# Reshaping a nanobody against a DUF4440 domain-containing protein

The target is a DUF4440 domain-containing protein from Paenibacillus, which may be one domain of a longer chain.

Target sequence: MVADERDIVAYFYQSLNNGDYVTAYSLLGSEWQSGISYEDFRAGYLNTGYIMLGSPTLEEEDDGALVSVDITAEERRKSDTVYQGYRMSYTVGYENGEIKILHGKGKKI

Starting nanobody: QVQLQESGGGLVQPGGSLRLSCAASGTHHRPPFMGWYRQAPGKERELVASIETPFGPLYAESVEGRFTISRDNVKNTLYLQMNSLKPEDTAMYYCRDYVYESWGQGTQVTVSS

Folding the sequences together gives this model.
């Protein structure tokens, strides 16, 4: 199903775009999940529309793989829809033999 | 309505570390969309780090790689781990809850030789 570290990040966003929040949440590592419940994770997308994914890049690190990607998210406001860019970086590794997105960081662009 | 209590500020030498905590209390549980802001004397309050989307935490460019935001959902506590502190990080640090649009009273961070 997932061939490399870039694929899990792409699958995460594809799952979000399909409304499959169960799958998206399942790709996050346990430490990330301890900071946000599934219900709160899903609720965070209440006003998010389609997410456009740029080309991910991969760097191998001492403690895992770093996947960087720019995204543009449709965000519904009270009277309009805006498109907000984010430059995101994700640490991808394994938990109990399963590939996971262990944590992320980013900024608005 | 939520009440926010910051702690963990203090005086530290350049290159040092501090961990700020923001305990949230009061009303029922809500999504953990919170952030840290800071304000130096004579300057505008600026975003430092936030958890405002489930895409992952966001950081100001000036702190990226040095600061880490995290949240303990069981304790209802937001953290800011600050490493490699610089004199320019000197400011009052405020916690914000985006759901209730509330602010804490702030905790002072001073980085000085």
């Amino acid at each position: 199903m997932v061939a490399d570290e870039r694929d899990i990040v792409a699958y995460f966003y594809q799952s979000l775009n399909n409304g499959d929040y169960v799958t998206a949440y399942s790709l996050l590592g346990s430490e990330w999940q301890s900071g946000i419940s599934y219900e709160d994770f899903r609720a965070g997308y209440l006003n998010t529309g389609y997410i456009m994914l740029g080309s991910p890049t991969l760097e191998e690190e001492d403690d895992g793989a770093l996947v960087s990607v720019d995204i543009t998210a449709e965000e519904r406001r009270k009277s309009d829809t805006v498109y907000q860019g984010y430059r995101m970086s994700y640490t991808v590794g394994y938990e109990n033999g399963e590939i996971k997105i262990l944590h992320g960081k980013g900024k608005k662009i | 309505q939520v009440q926010l209590q910051e702690s963990g500020g203090g005086l530290v030498q350049p290159g040092g570390s501090l961990r700020l905590s923001c305990a949230a209390s009061g009303t029922h549980h809500r999504p953990p969309f919170m952030g840290w802001y800071r304000q130096a004397p004579g300057k505008e309050r600026e975003l430092v780090a936030s958890i405002e989307t489930p895409f992952g935490p966001l950081y100001a460019e000036s702190v990226e790689g040095r600061f880490t935001i995290s949240r303990d959902n069981v304790k209802n506590t937001l953290y800011l781990q600050m490493n490699s502190l610089k004199p320019e990080d000197t400011a009052m640090y405020y916690c914000r809850d985006y759901v209730y649009e509330s602010w804490g009273q702030g905790t002072q961070v001073t980085v000085s030789s």

Structures and outcomes alike were computed from models of the interface, and nothing here was measured in an experiment. Residues are numbered sequentially along each chain, not by an antibody scheme.

## Step 1: H29→R + T53→L + G56→F + L58→Y

The variant H29→R + T53→L + G56→F + L58→Y on the binder had a predicted affinity far below that of the parent sequence, meaning the best design so far, which here was the starting nanobody. That parent was kept. In it, H29 in CDR1 hydrogen-bonded to the target's D40. In CDR2, L58 lay against the target's Y86, M88, G106, K107 and K108, while T53 and G56 made only slight contact. The model could not place the variant reliably, so there are no new contacts to read. One possible reason is size: two large aromatic rings replaced a glycine and a leucine in the same loop.

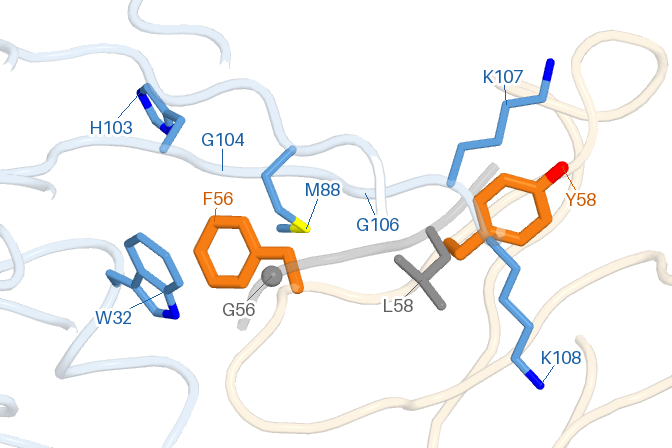
Close-up of the binder replacements L58→Y and G56→F, with the old side chains in gray, the new ones in orange, and target residues including W32, M88, G106 and K108 in blue. Only one of the repeated predictions is pictured each time, with dashes for its possible hydrogen bonds; the text goes by what most predictions agree on, which may be fewer bonds.

## Step 2: P32→S + P57→E

The effect of P32→S + P57→E on binding was predicted to be strongly detrimental, and the parent sequence stayed unchanged. P32, in CDR1, had rested on the target's I36 and D40. P57, in CDR2, had touched G104 and paired backbone to backbone with G106. Neither new side chain could be located with any certainty, since the model settled on no dependable arrangement. The old contacts alone don't explain the size of the drop.

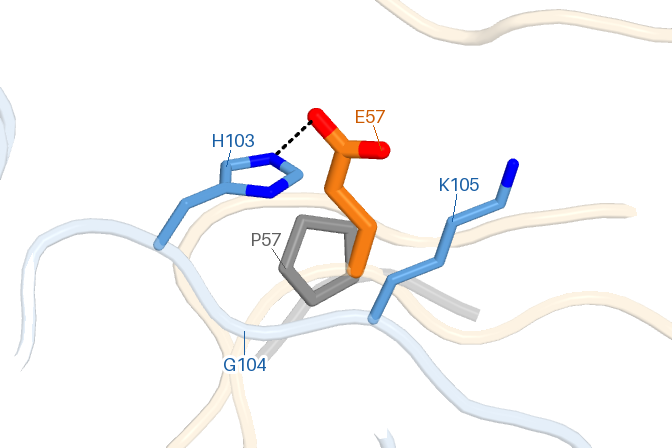
Close-up of the binder replacement P57→E near the target's H103, G104 and K105.

## Step 3: P31→E + G56→K

For the mutation P31→E + G56→K, the computed binding call was much weakened relative to the parent sequence, which carried on as before. P31, in CDR1, had sat against the target's D40, and G56 had only grazed W32 and M88. Again the modelled complex was too uncertain to show replacement contacts. Charge offers a likely reason: glutamate at position 31 would put a negative group beside the negative D40.

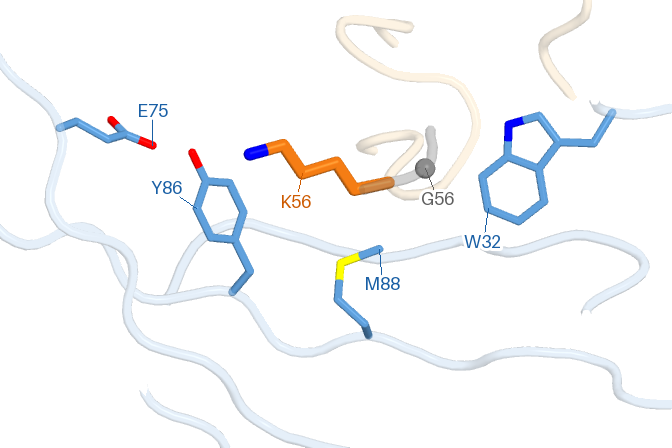
Close-up of the binder replacement G56→K, with the variant laid onto the earlier design's pose, near the target's W32, E75, Y86 and M88.

## Step 4: G56→P + Y59→D

The variant G56→P + Y59→D on the binder was expected to bind with far lower affinity than the parent sequence, so neither replacement was kept. Y59, in CDR2, had packed against the target's K105 while its backbone paired with G106. No reliable placement came out for the variant. Aspartate could in principle attract a lysine, but it is much smaller than tyrosine, and losing that broad surface over K105 may have cost more. The proline at position 56 changed at the same time, so the blame can't be divided.

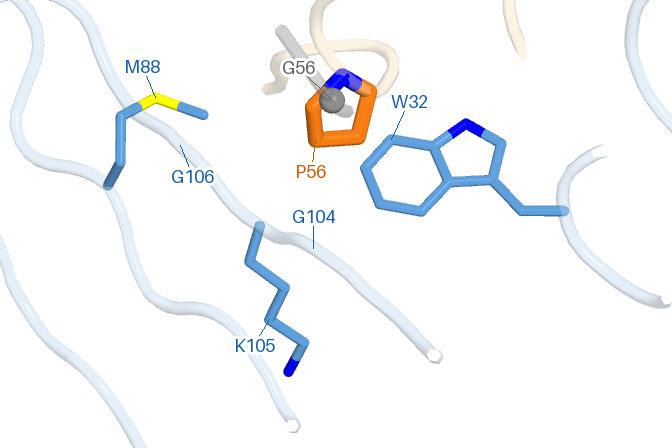
Close-up of the binder replacement G56→P near the target's W32, M88, G104, K105 and G106.

## Step 5: H29→Y + E52→K + P54→V + Y59→T

The effect of H29→Y + E52→K + P54→V + Y59→T on binding was predicted to be heavily detrimental, and the parent sequence was retained. Four contacts were at stake: H29's hydrogen bond to the target's D40, E52's salt bridge with K108, P54's packing on F41, G44 and Y45, and Y59's hold on K105 and G106. The model gave no trustworthy view of what replaced them. The clearest suspect is E52→K, which would swap an attraction to K108 for a repulsion between two positive charges, though the other three replacements may have contributed.

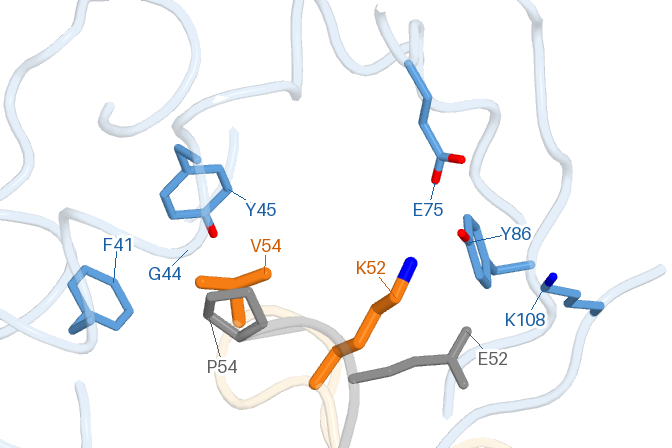
Close-up of the binder replacements P54→V and E52→K near the target's F41, G44, Y45 and K108.

## Step 6: P32→S + T53→P + P57→E + L58→I

For the mutation P32→S + T53→P + P57→E + L58→I, the computed binding call was improved relative to the parent sequence. All four replacements were carried forward, making this the new parent.

S32 kept the old proline's contacts with the target's I36 and D40. P53 packed on I36, where T53 had only brushed Y86. E57 hydrogen-bonded to H103, lay against H103 and K105, and paired through its backbone with G104 and G106. I58 held on to Y86, M88, K107 and K108 but lost G106. Elsewhere, the binder's R30 formed a salt bridge with D40, while E64 lost the one it had with K105.

A negative E57 beside the positive K105 probably suits this part of the target. Yet P32→S and P57→E had failed as a pair in step 2, so the gain appeared only once P53 and I58 joined them. Which of those two mattered more is unresolved.

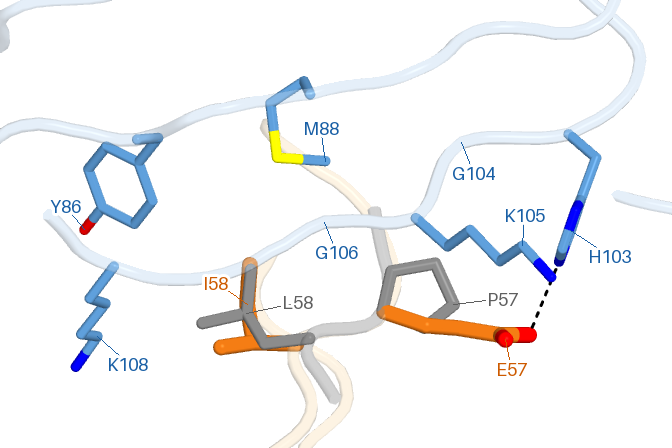
Close-up of the binder replacements L58→I and P57→E near the target's Y86, M88, H103, K105 and K108.

## Step 7: F55→N + E57→W

The variant F55→N + E57→W on the binder had a predicted affinity far below the parent sequence, which was kept. F55, in CDR2, had been buried against the target's Y13, I71, A73 and Y86. N55 instead hydrogen-bonded to Y13 and Y90 and touched M88. W57 kept the backbone pairing and the contact with H103, but lost the hydrogen bond to H103 and the packing on K105. The whole pose moved, and the binder's R30 and E52 lost their salt bridges with D40 and K108. Asparagine is small and polar, so it was probably a poor filler for the greasy space that phenylalanine had occupied.

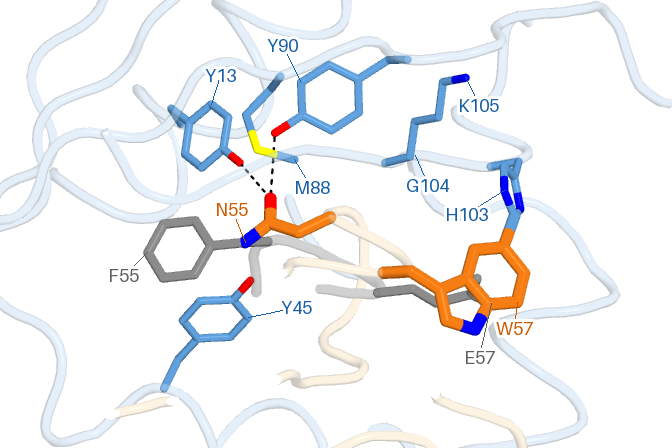
Close-up of the binder replacements F55→N and E57→W near the target's Y13, M88, Y90, H103 and K105.

## Step 8: R30→K + P54→G

The effect of R30→K + P54→G on binding was predicted to be favorable, and both replacements entered the parent sequence.

The contacts did not simply add up. R30 had bridged to the target's D40 and hydrogen-bonded to S37, whereas K30 merely packed on G35. P54 had pressed on F12, L16, F41 and Y45, whereas G54 made only light contact. The binder's E52 also lost its salt bridge with K108. In exchange, the pose shifted: S32's side chain hydrogen-bonded to the backbone of G35, and F33 in CDR1 reached I36 and Y45. A plausible reading is that the smaller glycine let the binder settle differently, but K30 arrived with it and neither was tested alone.

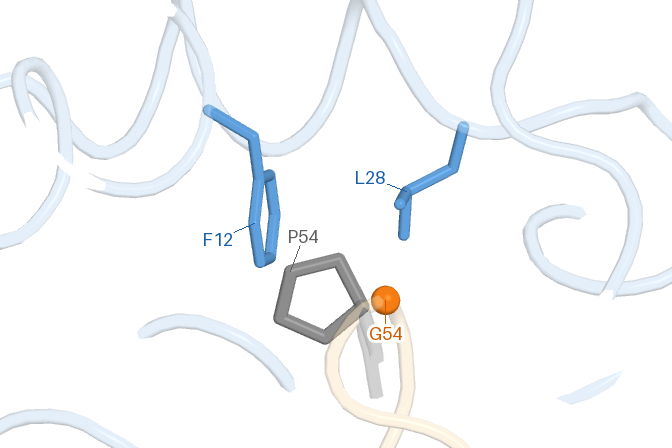
Close-up of the binder replacement P54→G, with the old binder laid onto the new pose, near the target's F12 and L28.

## Step 9: P53→I + Y100→F

For the mutation P53→I + Y100→F, the computed binding call was much weakened relative to the parent sequence, and neither replacement was kept. P53 had packed on the target's W32, I36 and F41, with its backbone hydrogen-bonded to Y45. Y100, in CDR3, had made only slight contact with D40. The variant's position was left unsettled by the model. Isoleucine is as greasy as proline, so polarity does not account for the fall, and the contacts offer no firm alternative.

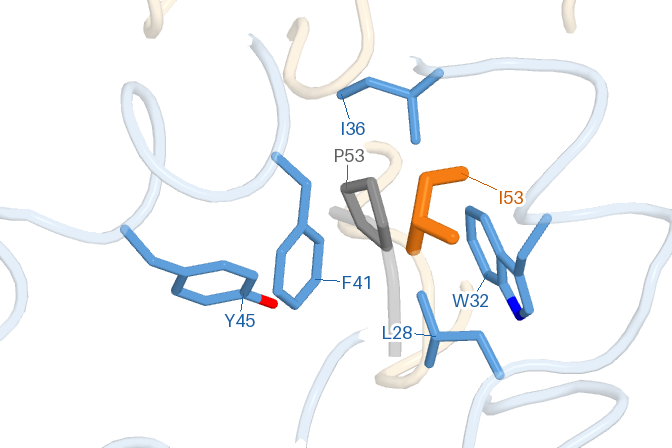
Close-up of the binder replacement P53→I, with the variant laid onto the earlier design's pose, near the target's W32, I36, F41 and Y45.

## Step 10: G54→E + G56→M

The variant G54→E + G56→M on the binder was predicted to have far lower affinity than the parent sequence, which was left as it stood. Locally, the replacements looked productive: E54 hydrogen-bonded to the target's Y45, and M56 packed on M88, Y90 and G104, where both glycines had made only light contact. But the binder's CDR1 lost ground, with K30 leaving G35, S32 losing its hydrogen bond there, and F33 leaving I36. The two larger side chains may have pushed the loop out of its preferred seat.

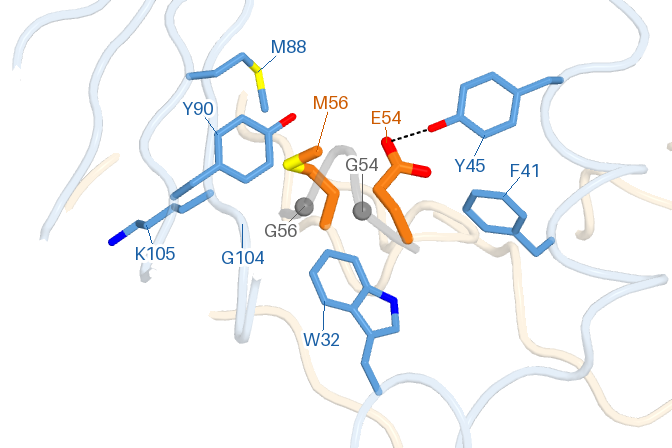
Close-up of the binder replacements G54→E and G56→M near the target's Y45, M88, Y90 and G104.

## Step 11: P53→V + G56→S + E57→K + Y59→T

The effect of P53→V + G56→S + E57→K + Y59→T on binding was predicted to be severely detrimental, so the parent sequence remained in place. Before the change, P53 packed on the target's W32, I36 and F41, E57 paired through its backbone with G104 and G106, and Y59 covered K105 while pairing with G106 and K108. No dependable contacts could be modelled afterward. Threonine is much smaller than tyrosine, and the lost cover over K105 is one likely contributor among four replacements.

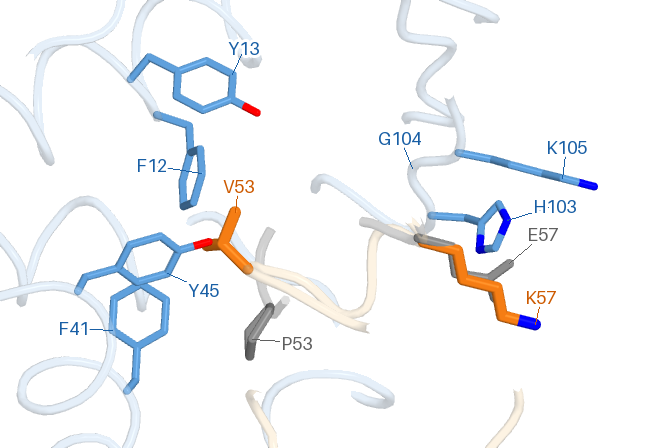
Close-up of the binder replacements P53→V and E57→K, with the variant laid onto the earlier design's pose, near the target's F41, Y45, H103 and K105.

## Step 12: F33→Q + P53→I

For the mutation F33→Q + P53→I, the computed binding call was far weaker than for the parent sequence, and both replacements were dropped. F33 had packed on the target's I36, G44 and Y45, but Q33 made only faint contacts around G44, N47 and T48. I53 kept the backbone hydrogen bond to Y45 and packed on Y45 and Y86, giving up W32, I36 and F41. The pose shifted, and the binder's I51 also came away from W32. Polar glutamine was probably a weak substitute for phenylalanine on this greasy patch.

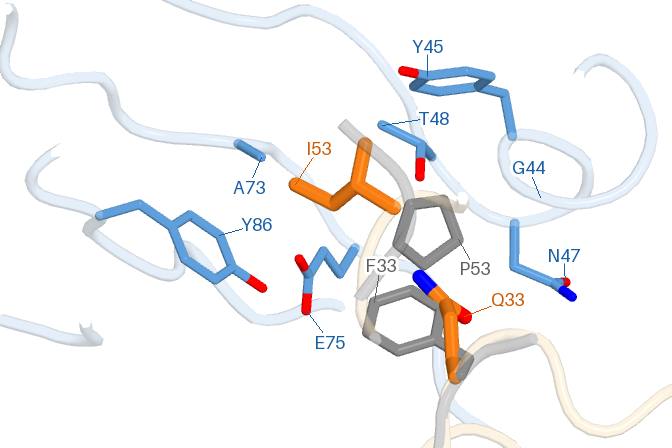
Close-up of the binder replacements P53→I and F33→Q, with the old binder laid onto the new pose, near the target's G44, Y45, N47, T48 and Y86.

## Step 13: H29→A + F33→Y + P53→A + F55→L

The variant H29→A + F33→Y + P53→A + F55→L on the binder had a modelled affinity far below the parent sequence, which was kept. Position 29 had no steady target contact before or after. Y33 gained hydrogen bonds to the backbone of the target's D40 and G44 but left I36 and Y45. A53 lost its packing on W32, I36 and F41. L55 touched Y86 and M88, giving up Y13, I71 and the backbone hydrogen bonds to Y45 and Y90. Alanine and leucine are smaller than the residues they replaced, which may explain part of the lost packing.

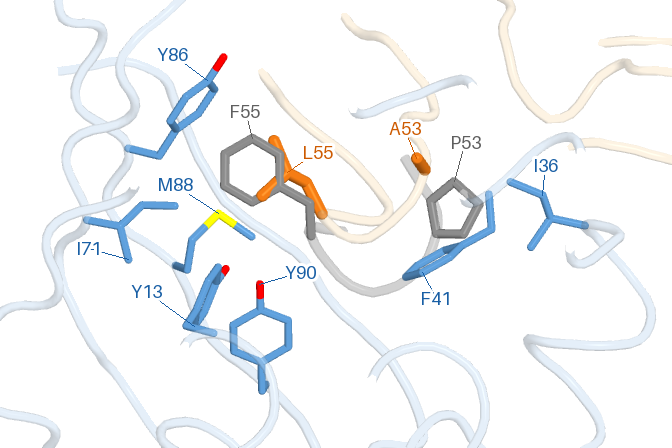
Close-up of the binder replacements F55→L and P53→A near the target's Y13, I36, F41, I71 and Y86.

## Step 14: G54→V + F55→Y

The effect of G54→V + F55→Y on binding was predicted to be strongly detrimental, and the parent sequence was unchanged. V54 packed on the target's Y45. Y55 stayed on I71 and Y86 and added M88, but lost Y13 and its backbone hydrogen bonds to Y45 and Y90. In CDR1, the binder's K30 and S32 lost their contacts with G35. Tyrosine's added polar hydroxyl may fit poorly among these greasy neighbors, though V54 could equally be responsible.

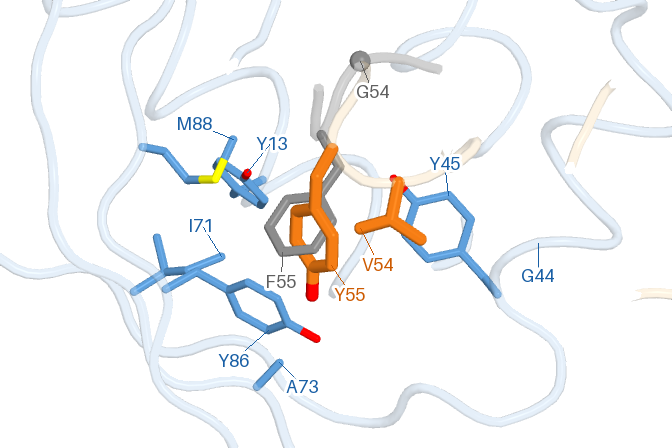
Close-up of the binder replacements F55→Y and G54→V near the target's Y13, Y45, I71, Y86 and M88.

## Step 15: S32→F + F33→M + G54→Q + F55→N

For the mutation S32→F + F33→M + G54→Q + F55→N, the computed binding call was much weakened relative to the parent sequence, which went forward intact. The old S32 side chain had hydrogen-bonded to the backbone of the target's G35, while F33 and F55 had supplied the greasy packing on either side of Y45. The model found no convincing placement for the variant. Phenylalanine's side chain cannot form the hydrogen bond that S32 made, one plausible loss among several.

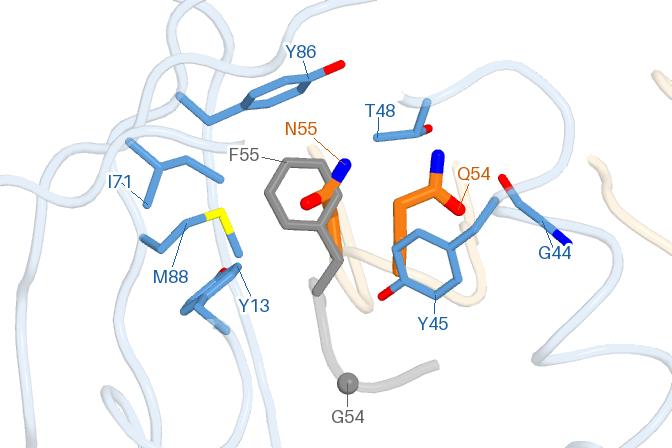
Close-up of the binder replacements F55→N and G54→Q near the target's Y13, Y45, I71, Y86 and M88.

## Step 16: G54→V + F55→L + Y98→K + V99→K

The variant G54→V + F55→L + Y98→K + V99→K on the binder had a predicted affinity plainly lower than the parent sequence, so none of the four was kept. In CDR3, K99 formed a salt bridge with the target's D40, where V99 had only packed, while K98 found no steady partner. V54 packed on F12, F41 and Y45. L55, however, kept only Y86, and the binder's S32 and F33 lost their contacts with G35, I36 and Y45. The new charge pair evidently did not offset the other changes in the model, and leucine's smaller size may account for some of the loss.

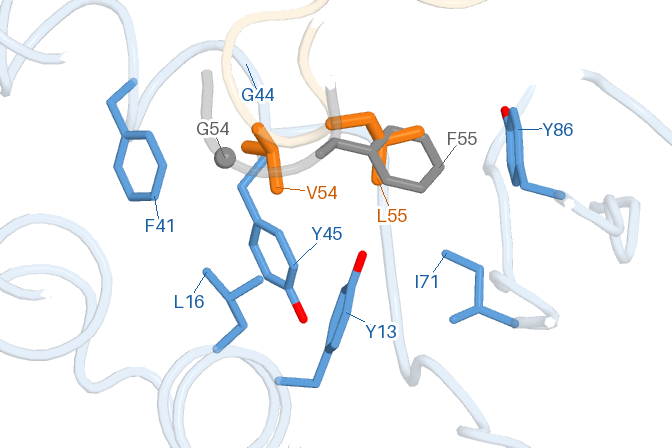
Close-up of the binder replacements F55→L and G54→V near the target's Y13, F41, Y45, I71 and Y86.

## Step 17: S32→G + Y59→N

The effect of S32→G + Y59→N on binding was predicted to be highly detrimental, and the parent sequence was kept. S32 had hydrogen-bonded to the backbone of the target's G35, and Y59 had covered K105 while its backbone paired with G106 and K108. The variant's pose was too doubtful to interpret. Glycine has no side chain to replace serine's hydrogen bond, and asparagine offers less surface than tyrosine, so either change could have hurt.

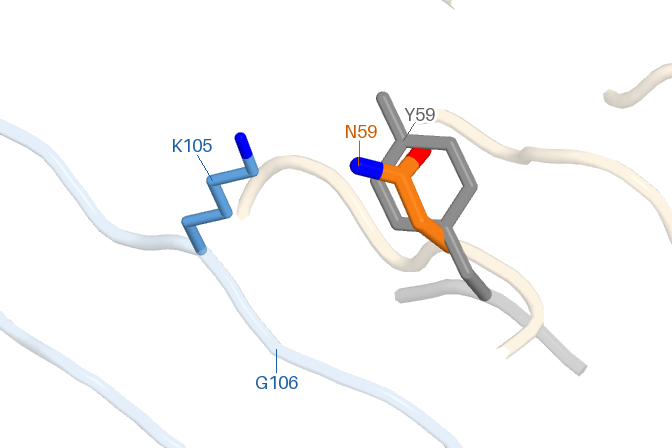
Close-up of the binder replacement Y59→N near the target's K105 and G106.

## Step 18: I58→Q + Y100→N

For the mutation I58→Q + Y100→N, the computed binding call was far weaker than for the parent sequence, and the parent was retained. I58 had packed on the target's Y86 and M88, while Y100 had made only slight contact with D40. No reliable new arrangement emerged. A polar glutamine against Y86 and M88 is the likelier problem, although the two replacements were not separated.

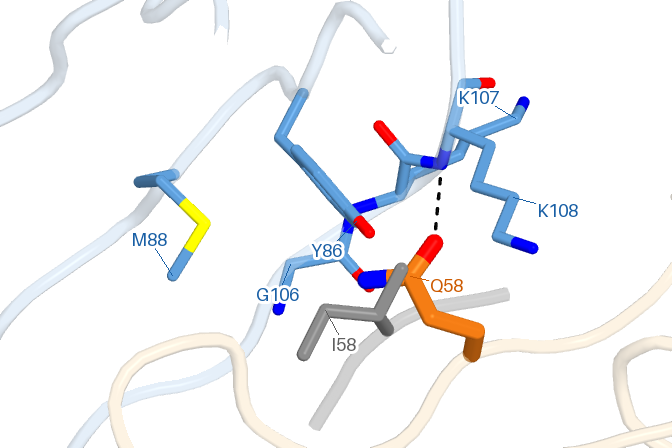
Close-up of the binder replacement I58→Q near the target's Y86, M88, G106, K107 and K108.

## The final design

The best design overall was the one reached in step 8. It carries R30→K, P32→S, T53→P, P54→G, P57→E and L58→I, and was predicted to bind far better than the starting nanobody, with a confidently modelled interface.

Final nanobody: QVQLQESGGGLVQPGGSLRLSCAASGTHHKPSFMGWYRQAPGKERELVASIEPGFGEIYAESVEGRFTISRDNVKNTLYLQMNSLKPEDTAMYYCRDYVYESWGQGTQVTVSS

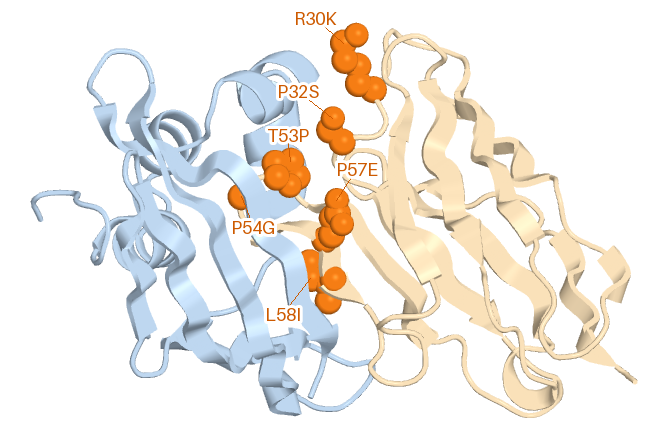
The whole final complex, with the target in pale blue, the binder in pale orange, and the side chains that differ from the start shown as orange spheres.

## What this target wants from a binder

The predictions favor a CDR2 that is greasy where it meets the target's core and carefully sized around it. Position 55 wants phenylalanine, set among the target's Y13, I71 and Y86; asparagine, leucine and tyrosine all appeared only in weaker variants. Position 58 wants a greasy, branched side chain against Y86 and M88. Leucine and isoleucine both served there, while tyrosine and glutamine came with large losses. Position 59 wants tyrosine over K105, since aspartate, threonine and asparagine all accompanied failures.

Proline is favored at position 53, near W32, I36 and F41, over isoleucine, valine or alanine. Glycine is favored at 54 in the final pose, and at 56 throughout, where every larger side chain tried came with a decline. Glutamate at 57 belongs to the best design, but it helped only in the company of P53 and I58, and in the final pose it contacts the target through its backbone.

In CDR1, the predictions favor serine at 32, able to hydrogen-bond to the backbone of G35, and phenylalanine at 33, packed on I36, G44 and Y45. They advise against a negative charge near D40 or a positive one facing K108, although each idea rests on a single mixed variant. An extra contact is no guarantee either: several weaker variants gained a hydrogen bond or salt bridge while losing the CDR1 contacts. Because every step combined replacements, these are preferences for whole combinations more than verdicts on single residues.